The target is a CopG family transcriptional regulator from Cytophagales, possibly a single domain of it. The site is a largely helical surface where acidic side chains border a hydrophobic patch.

Target sequence: MNNSNEISNLDFPVGRVIRAALEDLSEEHWKFILGTMTMDEFISHRVDIYLEVLETAMHNGYDEAGAKEIALKECLAGISEADE

Starting antibody Fv: VH: QVQLVQSGAEVKKPGSSVKVSCKASGGYLSVYIVGWVRQAPGQGLEWVGSVLAVFGQTNYARKFQGRVTITADKSSNIAYMELTSLRFEDTAVYYCARAQRLRTPGEGSRIVRVMAVWGQGTTVTVSS VL: QSALTQPPSASGSPGQSVTISCTGTYNEIGGRKYISWYQQHAGKVPKLMIFEVSNRPSGVPDRFSGSKSGNTASLTVSGLQAEDEADYYCSSSDYLSLYVVFGGGTKLTVL

Computed backbone of the complex, before any changes:
């Protein structure tokens, strides 16, 4: 049965990008980043950040494309920096 | 502070269609889930479907699949629900509702998005 | 798709506690954390009382509490007051509320 009534955070392009960024890290590293959250909880939290930053950027005068670029950077913050 | 204002009551014949609008007074509706919930006279709440316009994502209750279309106009801050092939049992009040960001209490608090801002409702009466 | 199961009615006298149940499948309740409760007075729009199983939004009195055990979520109204007389609906949703299911509703009467 196609469960069209269940939406996962991987059904969103940004959710897939966040997951890929975590999976590029060692297992020890991404587990440290997650803390007590499950992978799904963490990705969901970062998708919320994306949506919040997107709203704020559009309020501040960015068009949707520019706002999305800013939101993507913010929702990945600390994940890419973990390789430093 | 965000208010949702819906279009006025409709009287429709069986087999016709209705399109209900839901305008947000502020914010950017496209970054919030907008859900549609109906309530037949003397009955409970029934979810019809939802949209998250910024992702182009919709989801419909199985009961309405094929008869309902939910859209949002990002620039006007208006969401729409269109229901086709109307039947007498579609007589109901139709609500739109927007998700609200709420903080969980305690240590390690998080933001969750939950349906909490409701429009005033639009009465749709299907009568011959 | 079926509604979550709630008792059609519940009642209590002022000052008592009443618990309203909401039962579904594992995929609807047991394995989900996005469980909410709504209060609806006659002729009014629904109001969110509980979210994520047990959290109260600002402005909701602490005599309203929520919990979950197995595939059953519960709303408890303690110190029952006349103004608590209303219909109560549970809901279960996925991430972001793109998919939502409601319970059938419980009419709470204050005797």

Binder residues are marked HC (heavy chain) or LC (light chain), and unmarked residues are the target's. Numbering is sequential along each chain rather than by an antibody scheme. All structures and effects on binding here are computed, not measured.

At the start, HC F55 in CDR-H2 rests against F12, V14, V47, Y50 and L51. CDR-H1 lies along L54 to H59, CDR-H3 arginines pair with D48 and E52, and CDR-L3 reaches F12 and S44.

## Trial 1: HC S30Y, HC I33V

Neither HC S30 nor HC I33, both in CDR-H1, steadily touches the target. As modelled, HC S30Y with HC I33V is a gain for binding over the start, and both carry forward.

HC Y30 packs against E64 and hydrogen-bonds to it, while HC V33 makes no lasting contact. The pose shifts, pairing HC R101 with E55 and taking HC Y28 off M58. Tyrosine's longer reach is a plausible cause, though neither substitution is tested alone.

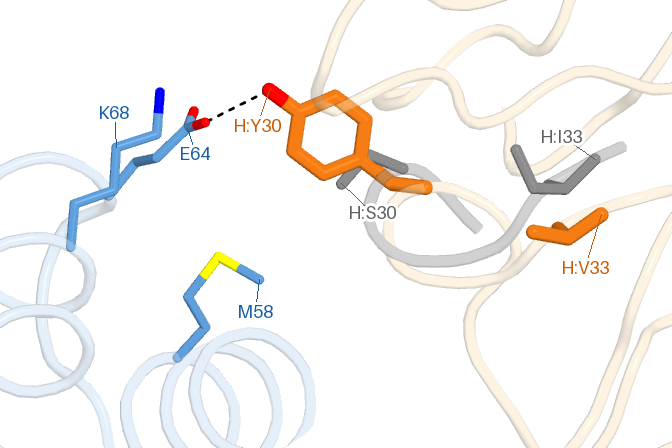
HC S30Y and HC I33V, old side chains in gray and new in orange, with target M58, E64 and K68 in blue. These views use one predicted model apiece and draw its polar contacts as dashes; the text follows the consensus of the predictions, so the two can differ.

## Trial 2: HC Y28P, LC G31K

HC Y28 in CDR-H1 leans on E55, while LC G31 in CDR-L1 has no stable contact. Calculations indicate that HC Y28P with LC G31K favors complex formation, making this the running best.

Proline keeps the E55 contact, so an aromatic ring seems unnecessary there. LC K31 only grazes E6, but neighboring LC R32 gains a salt bridge to it, which may contribute.

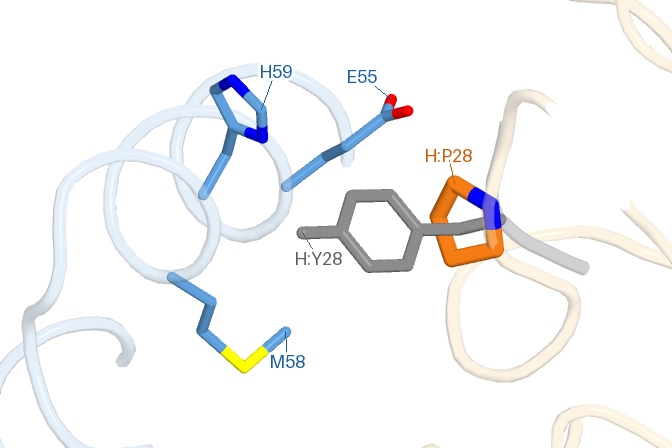
HC Y28P with target E55, M58 and H59.

## Trial 3: HC Y30F, LC Y95E

HC Y30 hydrogen-bonds to E64, and LC Y95 in CDR-L3 lies against D40 and S44. Benchmarked against the running best, the HC Y30F, LC Y95E variant ranks far lower for predicted binding and is dropped.

In a shifted pose, HC F30 merely brushes E74, and LC E95 brushes H59. Losing the hydroxyl that bonds to E64 could hurt, as could introducing a carboxylate near D40.

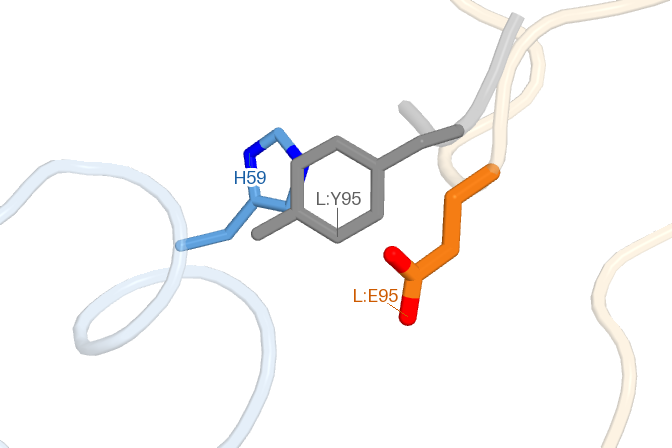
LC Y95E with target H59, the old binder overlaid on the new pose.

## Trial 4: HC L52W, HC R103Y

HC L52 in CDR-H2 contacts F12, and HC R103 in CDR-H3 forms a salt bridge with E52. Together, HC L52W and HC R103Y sharply weaken predicted affinity, and neither is kept.

No reliable pose emerges, so the new contacts are unknown. Tryptophan may be too bulky beside F12, and tyrosine cannot replace the arginine's charge.

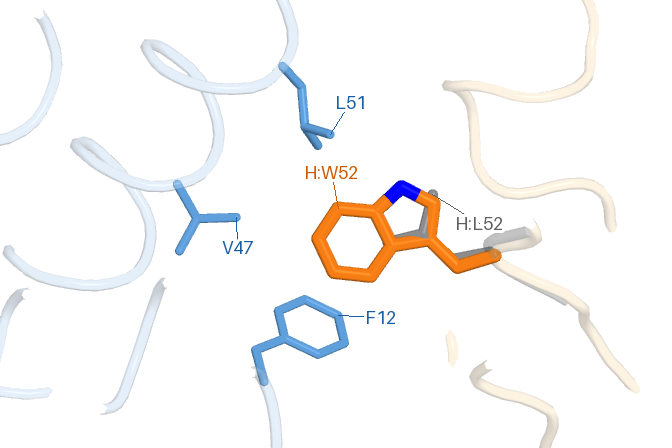
HC L52W laid onto the earlier pose, with target F12, V47 and L51.

## Trial 5: HC Y32K, LC Y95N

HC Y32 in CDR-H1 packs and hydrogen-bonds with E55, while LC Y95 contacts D40 and S44. As modelled, HC Y32K with LC Y95N is a large loss for binding, so the running best stands.

HC K32 forms a salt bridge with E55, and LC N95 hydrogen-bonds to S44. However, the pose moves, and HC R101 trades its E55 bridge for one to D48 and leaves L51. The new polar contacts apparently do not repay the lost packing.

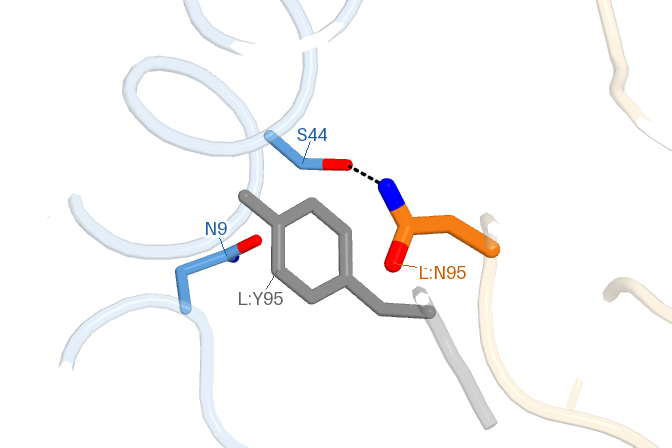
LC Y95N with target N9 and S44, the old binder overlaid on the new pose.

## Trial 6: HC P28T, HC V31I, HC F55V

HC P28 touches E55, HC V31 touches L54 and E55, and HC F55 covers the hydrophobic patch. Calculations indicate that HC P28T, HC V31I and HC F55V together strongly disfavor complex formation, and all are discarded.

HC V55 reaches only F12, HC I31 keeps only E55, and HC T28 skims E55. HC Y32 loses E55 as the pose shifts. Valine is probably too small for the patch, although the CDR-H1 substitutions may share the blame.

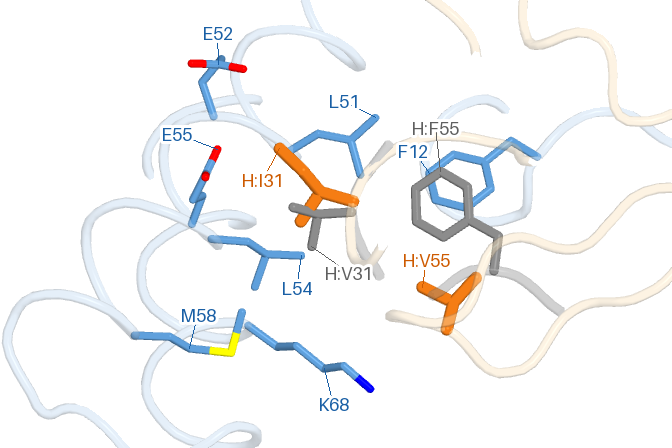
HC F55V and HC V31I with target residues including F12, L51, L54 and E55.

## Trial 7: HC R101K, LC D94L

HC R101 in CDR-H3 stretches across D48, L51 and E52 and pairs with E55; LC D94 in CDR-L3 touches E6. Against the running best, the HC R101K, LC D94L variant ranks lower for predicted binding and is set aside.

Lysine bridges to E52 and E55 but lacks the arginine's packing, and LC L94 only grazes N5 and E6. The shifted pose also takes HC I111 off H45 and D48. Arginine's broad, flat end may matter as well as its charge.

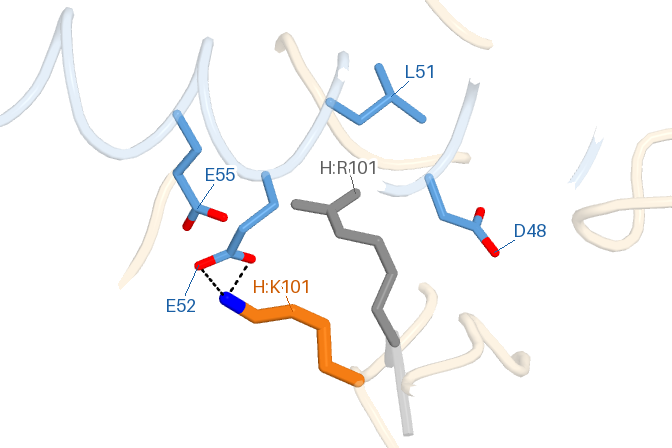
HC R101K with target D48, L51, E52 and E55.

## Trial 8: HC Y30R, HC V112K

HC Y30 holds E64, while HC V112 in CDR-H3 scarcely reaches D48. HC Y30R with HC V112K greatly weakens predicted affinity and is not kept.

HC R30 settles on M58 instead of pairing with E64, and HC K112 finds no steady partner. The pose shifts and HC R101 rearranges. Extra positive charge seems insufficient, even on this acidic surface, without suitable geometry.

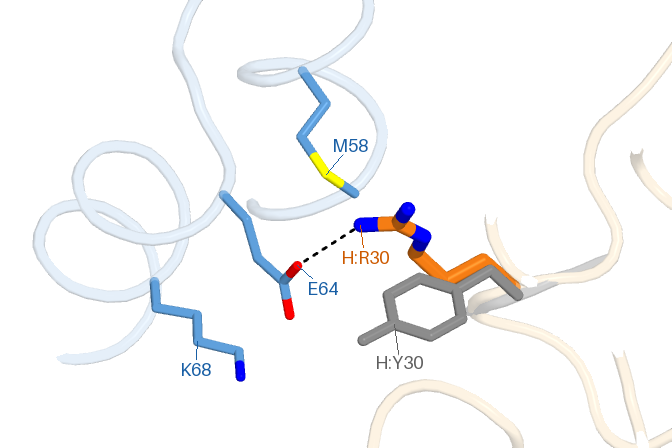
HC Y30R with target M58, E64 and K68.

## Trial 9: HC P28I, HC I111L, LC R32I

HC P28 rests on E55, HC I111 in CDR-H3 contacts H45, D48 and E52, and LC R32 in CDR-L1 pairs with E6. As modelled, combining HC P28I, HC I111L and LC R32I is a gain for binding, and all enter the running best.

HC L111 packs against H45 and D48, and its backbone hydrogen-bonds to H45. HC I28 hardly meets E55, and LC I32 gives up E6. Meanwhile, E41 gains a salt bridge from HC R110 and a hydrogen bond from LC Y34, and HC R101 replaces HC R103 in bridging to E52. Better seating around E41 and H45 may explain the gain, but no single substitution can be credited.

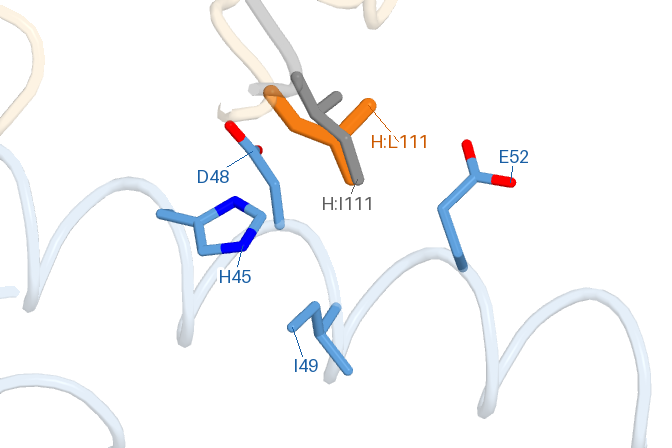
HC I111L with target H45, D48, I49 and E52.

## Trial 10: HC Q57N, LC K31D

HC Q57 in CDR-H2 lies against F12, and LC K31 now has no steady contact. Calculations indicate that HC Q57N with LC K31D disfavors complex formation, so both are dropped.

The binder adopts a different pose, with HC N57 hydrogen-bonded to N60 and LC D31 unengaged. Shorter reach toward F12 or added negative charge could be responsible, but the contacts do not settle it.

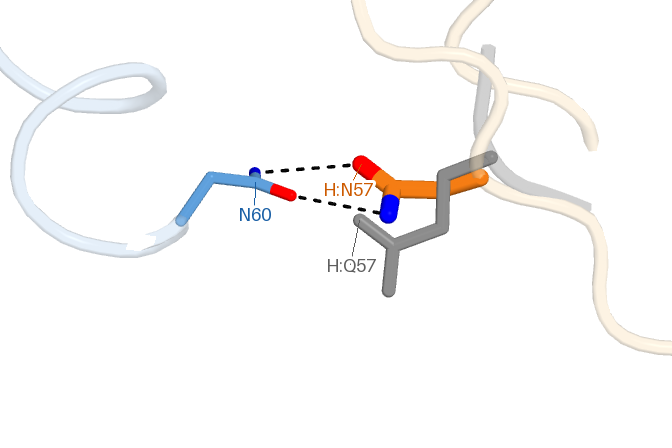
HC Q57N with target N60, the old binder overlaid on the new pose.

## Trial 11: HC V31P, LC L96Y

HC V31 contacts L54 and E55, and LC L96 in CDR-L3 contacts D40 and S44. Compared with the running best, the HC V31P, LC L96Y variant ranks far lower for predicted binding and is discarded.

LC Y96 reaches N9, F12, S44 and V47, hydrogen-bonding to S44, while HC P31 retains only E55. As the pose shifts, HC F55 loses P13 and HC R101 loses its E52 bridge. Proline may distort CDR-H1, or the larger tyrosine may displace the binder.

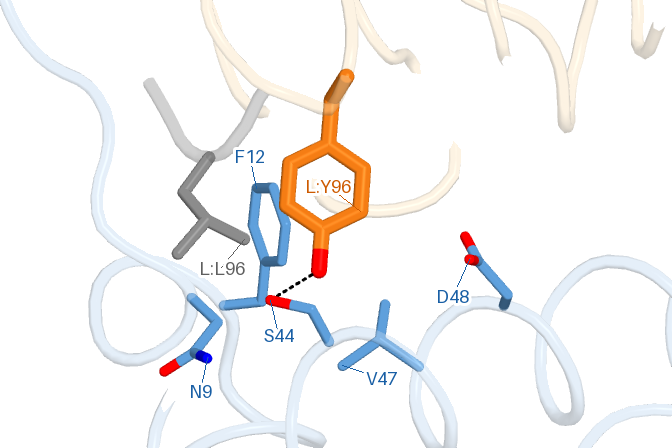
LC L96Y with target N9, F12, S44, V47 and D48, the old binder overlaid on the new pose.

## Trial 12: HC V112R, HC R113A

HC V112 grazes D48. Its neighbor HC R113 packs against F12 and D48, hydrogen-bonds to S44 and forms a salt bridge with D48. HC V112R with HC R113A severely weakens predicted affinity, leaving the running best unchanged.

Neither new residue holds a contact, and HC R110 loses E41. An arginine placed one position earlier apparently cannot do the work of HC R113.

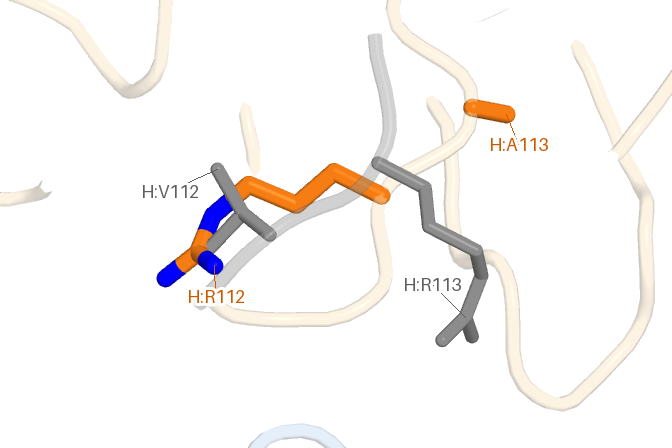
HC R113A and HC V112R, the old binder overlaid on the new pose, with no target residue near enough to draw.

## Trial 13: HC Y30E, LC L98W

HC Y30 engages E64, and LC L98 in CDR-L3 sits against F12. As modelled, HC Y30E with LC L98W is a loss for binding and is not adopted.

LC W98 still contacts F12, but HC E30 puts a negative charge beside E64. Repulsion and the lost hydrogen bond likely outweigh the contacts HC I28 gains with E55, M58 and H59.

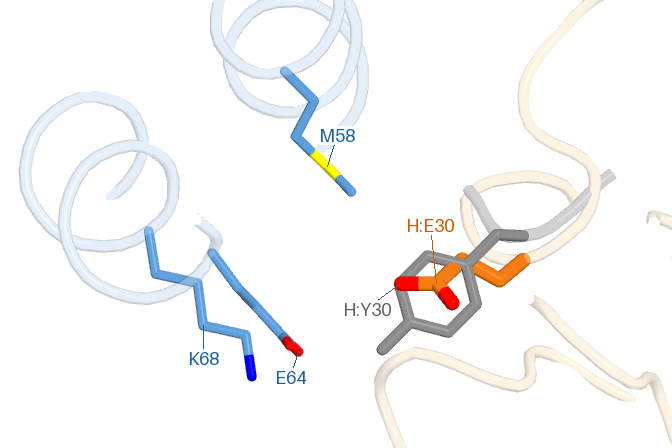
HC Y30E with target M58, E64 and K68.

## Trial 14: HC F55I, HC L111I, HC R113K

HC F55 spans the hydrophobic patch, HC L111 engages H45 and D48, and HC R113 links F12, S44 and D48. Calculations indicate that HC F55I, HC L111I and HC R113K together strongly disfavor complex formation, and none is retained.

The variant has no dependable pose to inspect. Each substitution preserves hydrophobicity or charge, which suggests that shape matters at one or more of these positions.

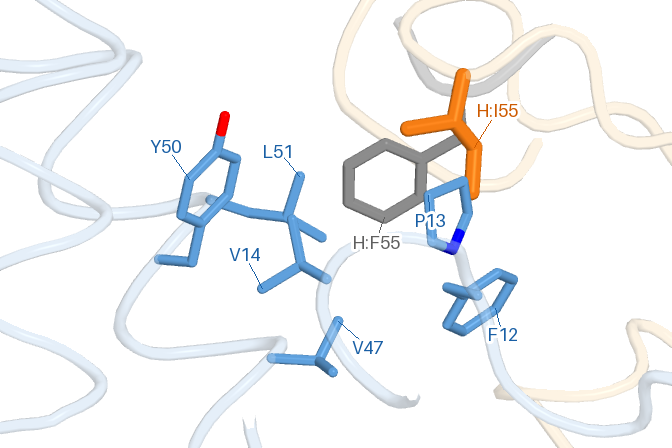
HC F55I laid onto the earlier pose, with target F12, P13, V14, V47, Y50 and L51.

## Trial 15: HC V31H, LC Y95L, LC L96N

HC V31 rests on L54 and E55, LC Y95 now only brushes F12 and S44, and LC L96 contacts D40 and S44. Benchmarked against the running best, the HC V31H, LC Y95L, LC L96N variant ranks far lower for predicted binding and is dropped.

The binder sits differently: HC H31 meets I49, V53 and E74, LC N96 meets H59, and LC L95 has no stable partner. Replacing two nonpolar contacts with polar side chains may undermine the earlier pose.

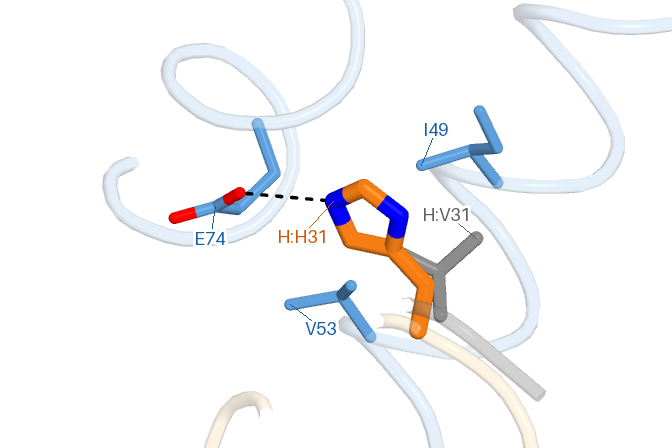
HC V31H with target I49, V53 and E74, the old binder overlaid on the new pose.

## What the target wants

The overall best design comes from trial 9 and is predicted to bind far better than the start. It carries HC Y28I, HC S30Y, HC I33V, HC I111L, LC G31K and LC R32I, and its interface is modelled with confidence.

Final sequence: VH: QVQLVQSGAEVKKPGSSVKVSCKASGGILYVYVVGWVRQAPGQGLEWVGSVLAVFGQTNYARKFQGRVTITADKSSNIAYMELTSLRFEDTAVYYCARAQRLRTPGEGSRLVRVMAVWGQGTTVTVSS VL: QSALTQPPSASGSPGQSVTISCTGTYNEIGKIKYISWYQQHAGKVPKLMIFEVSNRPSGVPDRFSGSKSGNTASLTVSGLQAEDEADYYCSSSDYLSLYVVFGGGTKLTVL

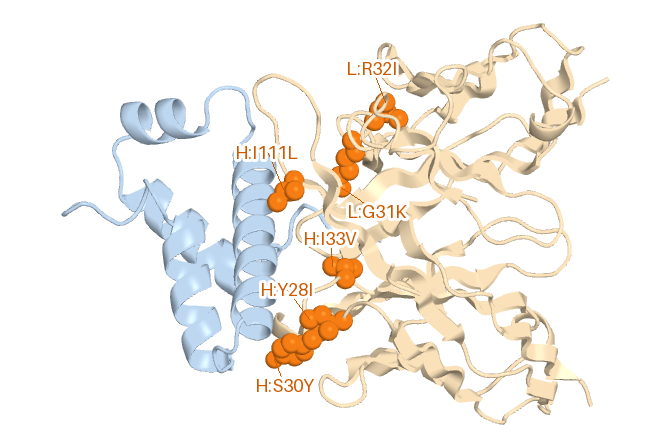
The final complex, with the target pale blue, the binder pale orange and side chains that differ from the start as orange spheres.

The predictions favor a hydrophobic center ringed by well-placed partners for the target's acids, though grouped substitutions make each position's role an inference. The center calls for an aromatic ring at HC F55, with HC L52, HC Q57 and LC L98 around F12, and nonpolar HC V31 and LC L96 on either side. Around it, the favored partners are tyrosines at HC Y30, HC Y32 and LC Y34 for E64, E55 and E41, and arginines at HC R101, HC R110 and HC R113 along the acids from E41 to E55. HC L111 sits against H45, while HC position 28 appears tolerant.

The predictions argue against shrinking HC F55, replacing HC Y30, shortening HC R101 or HC R113 even to lysine, placing acids near the target's acids, or adding positive charge that finds no partner.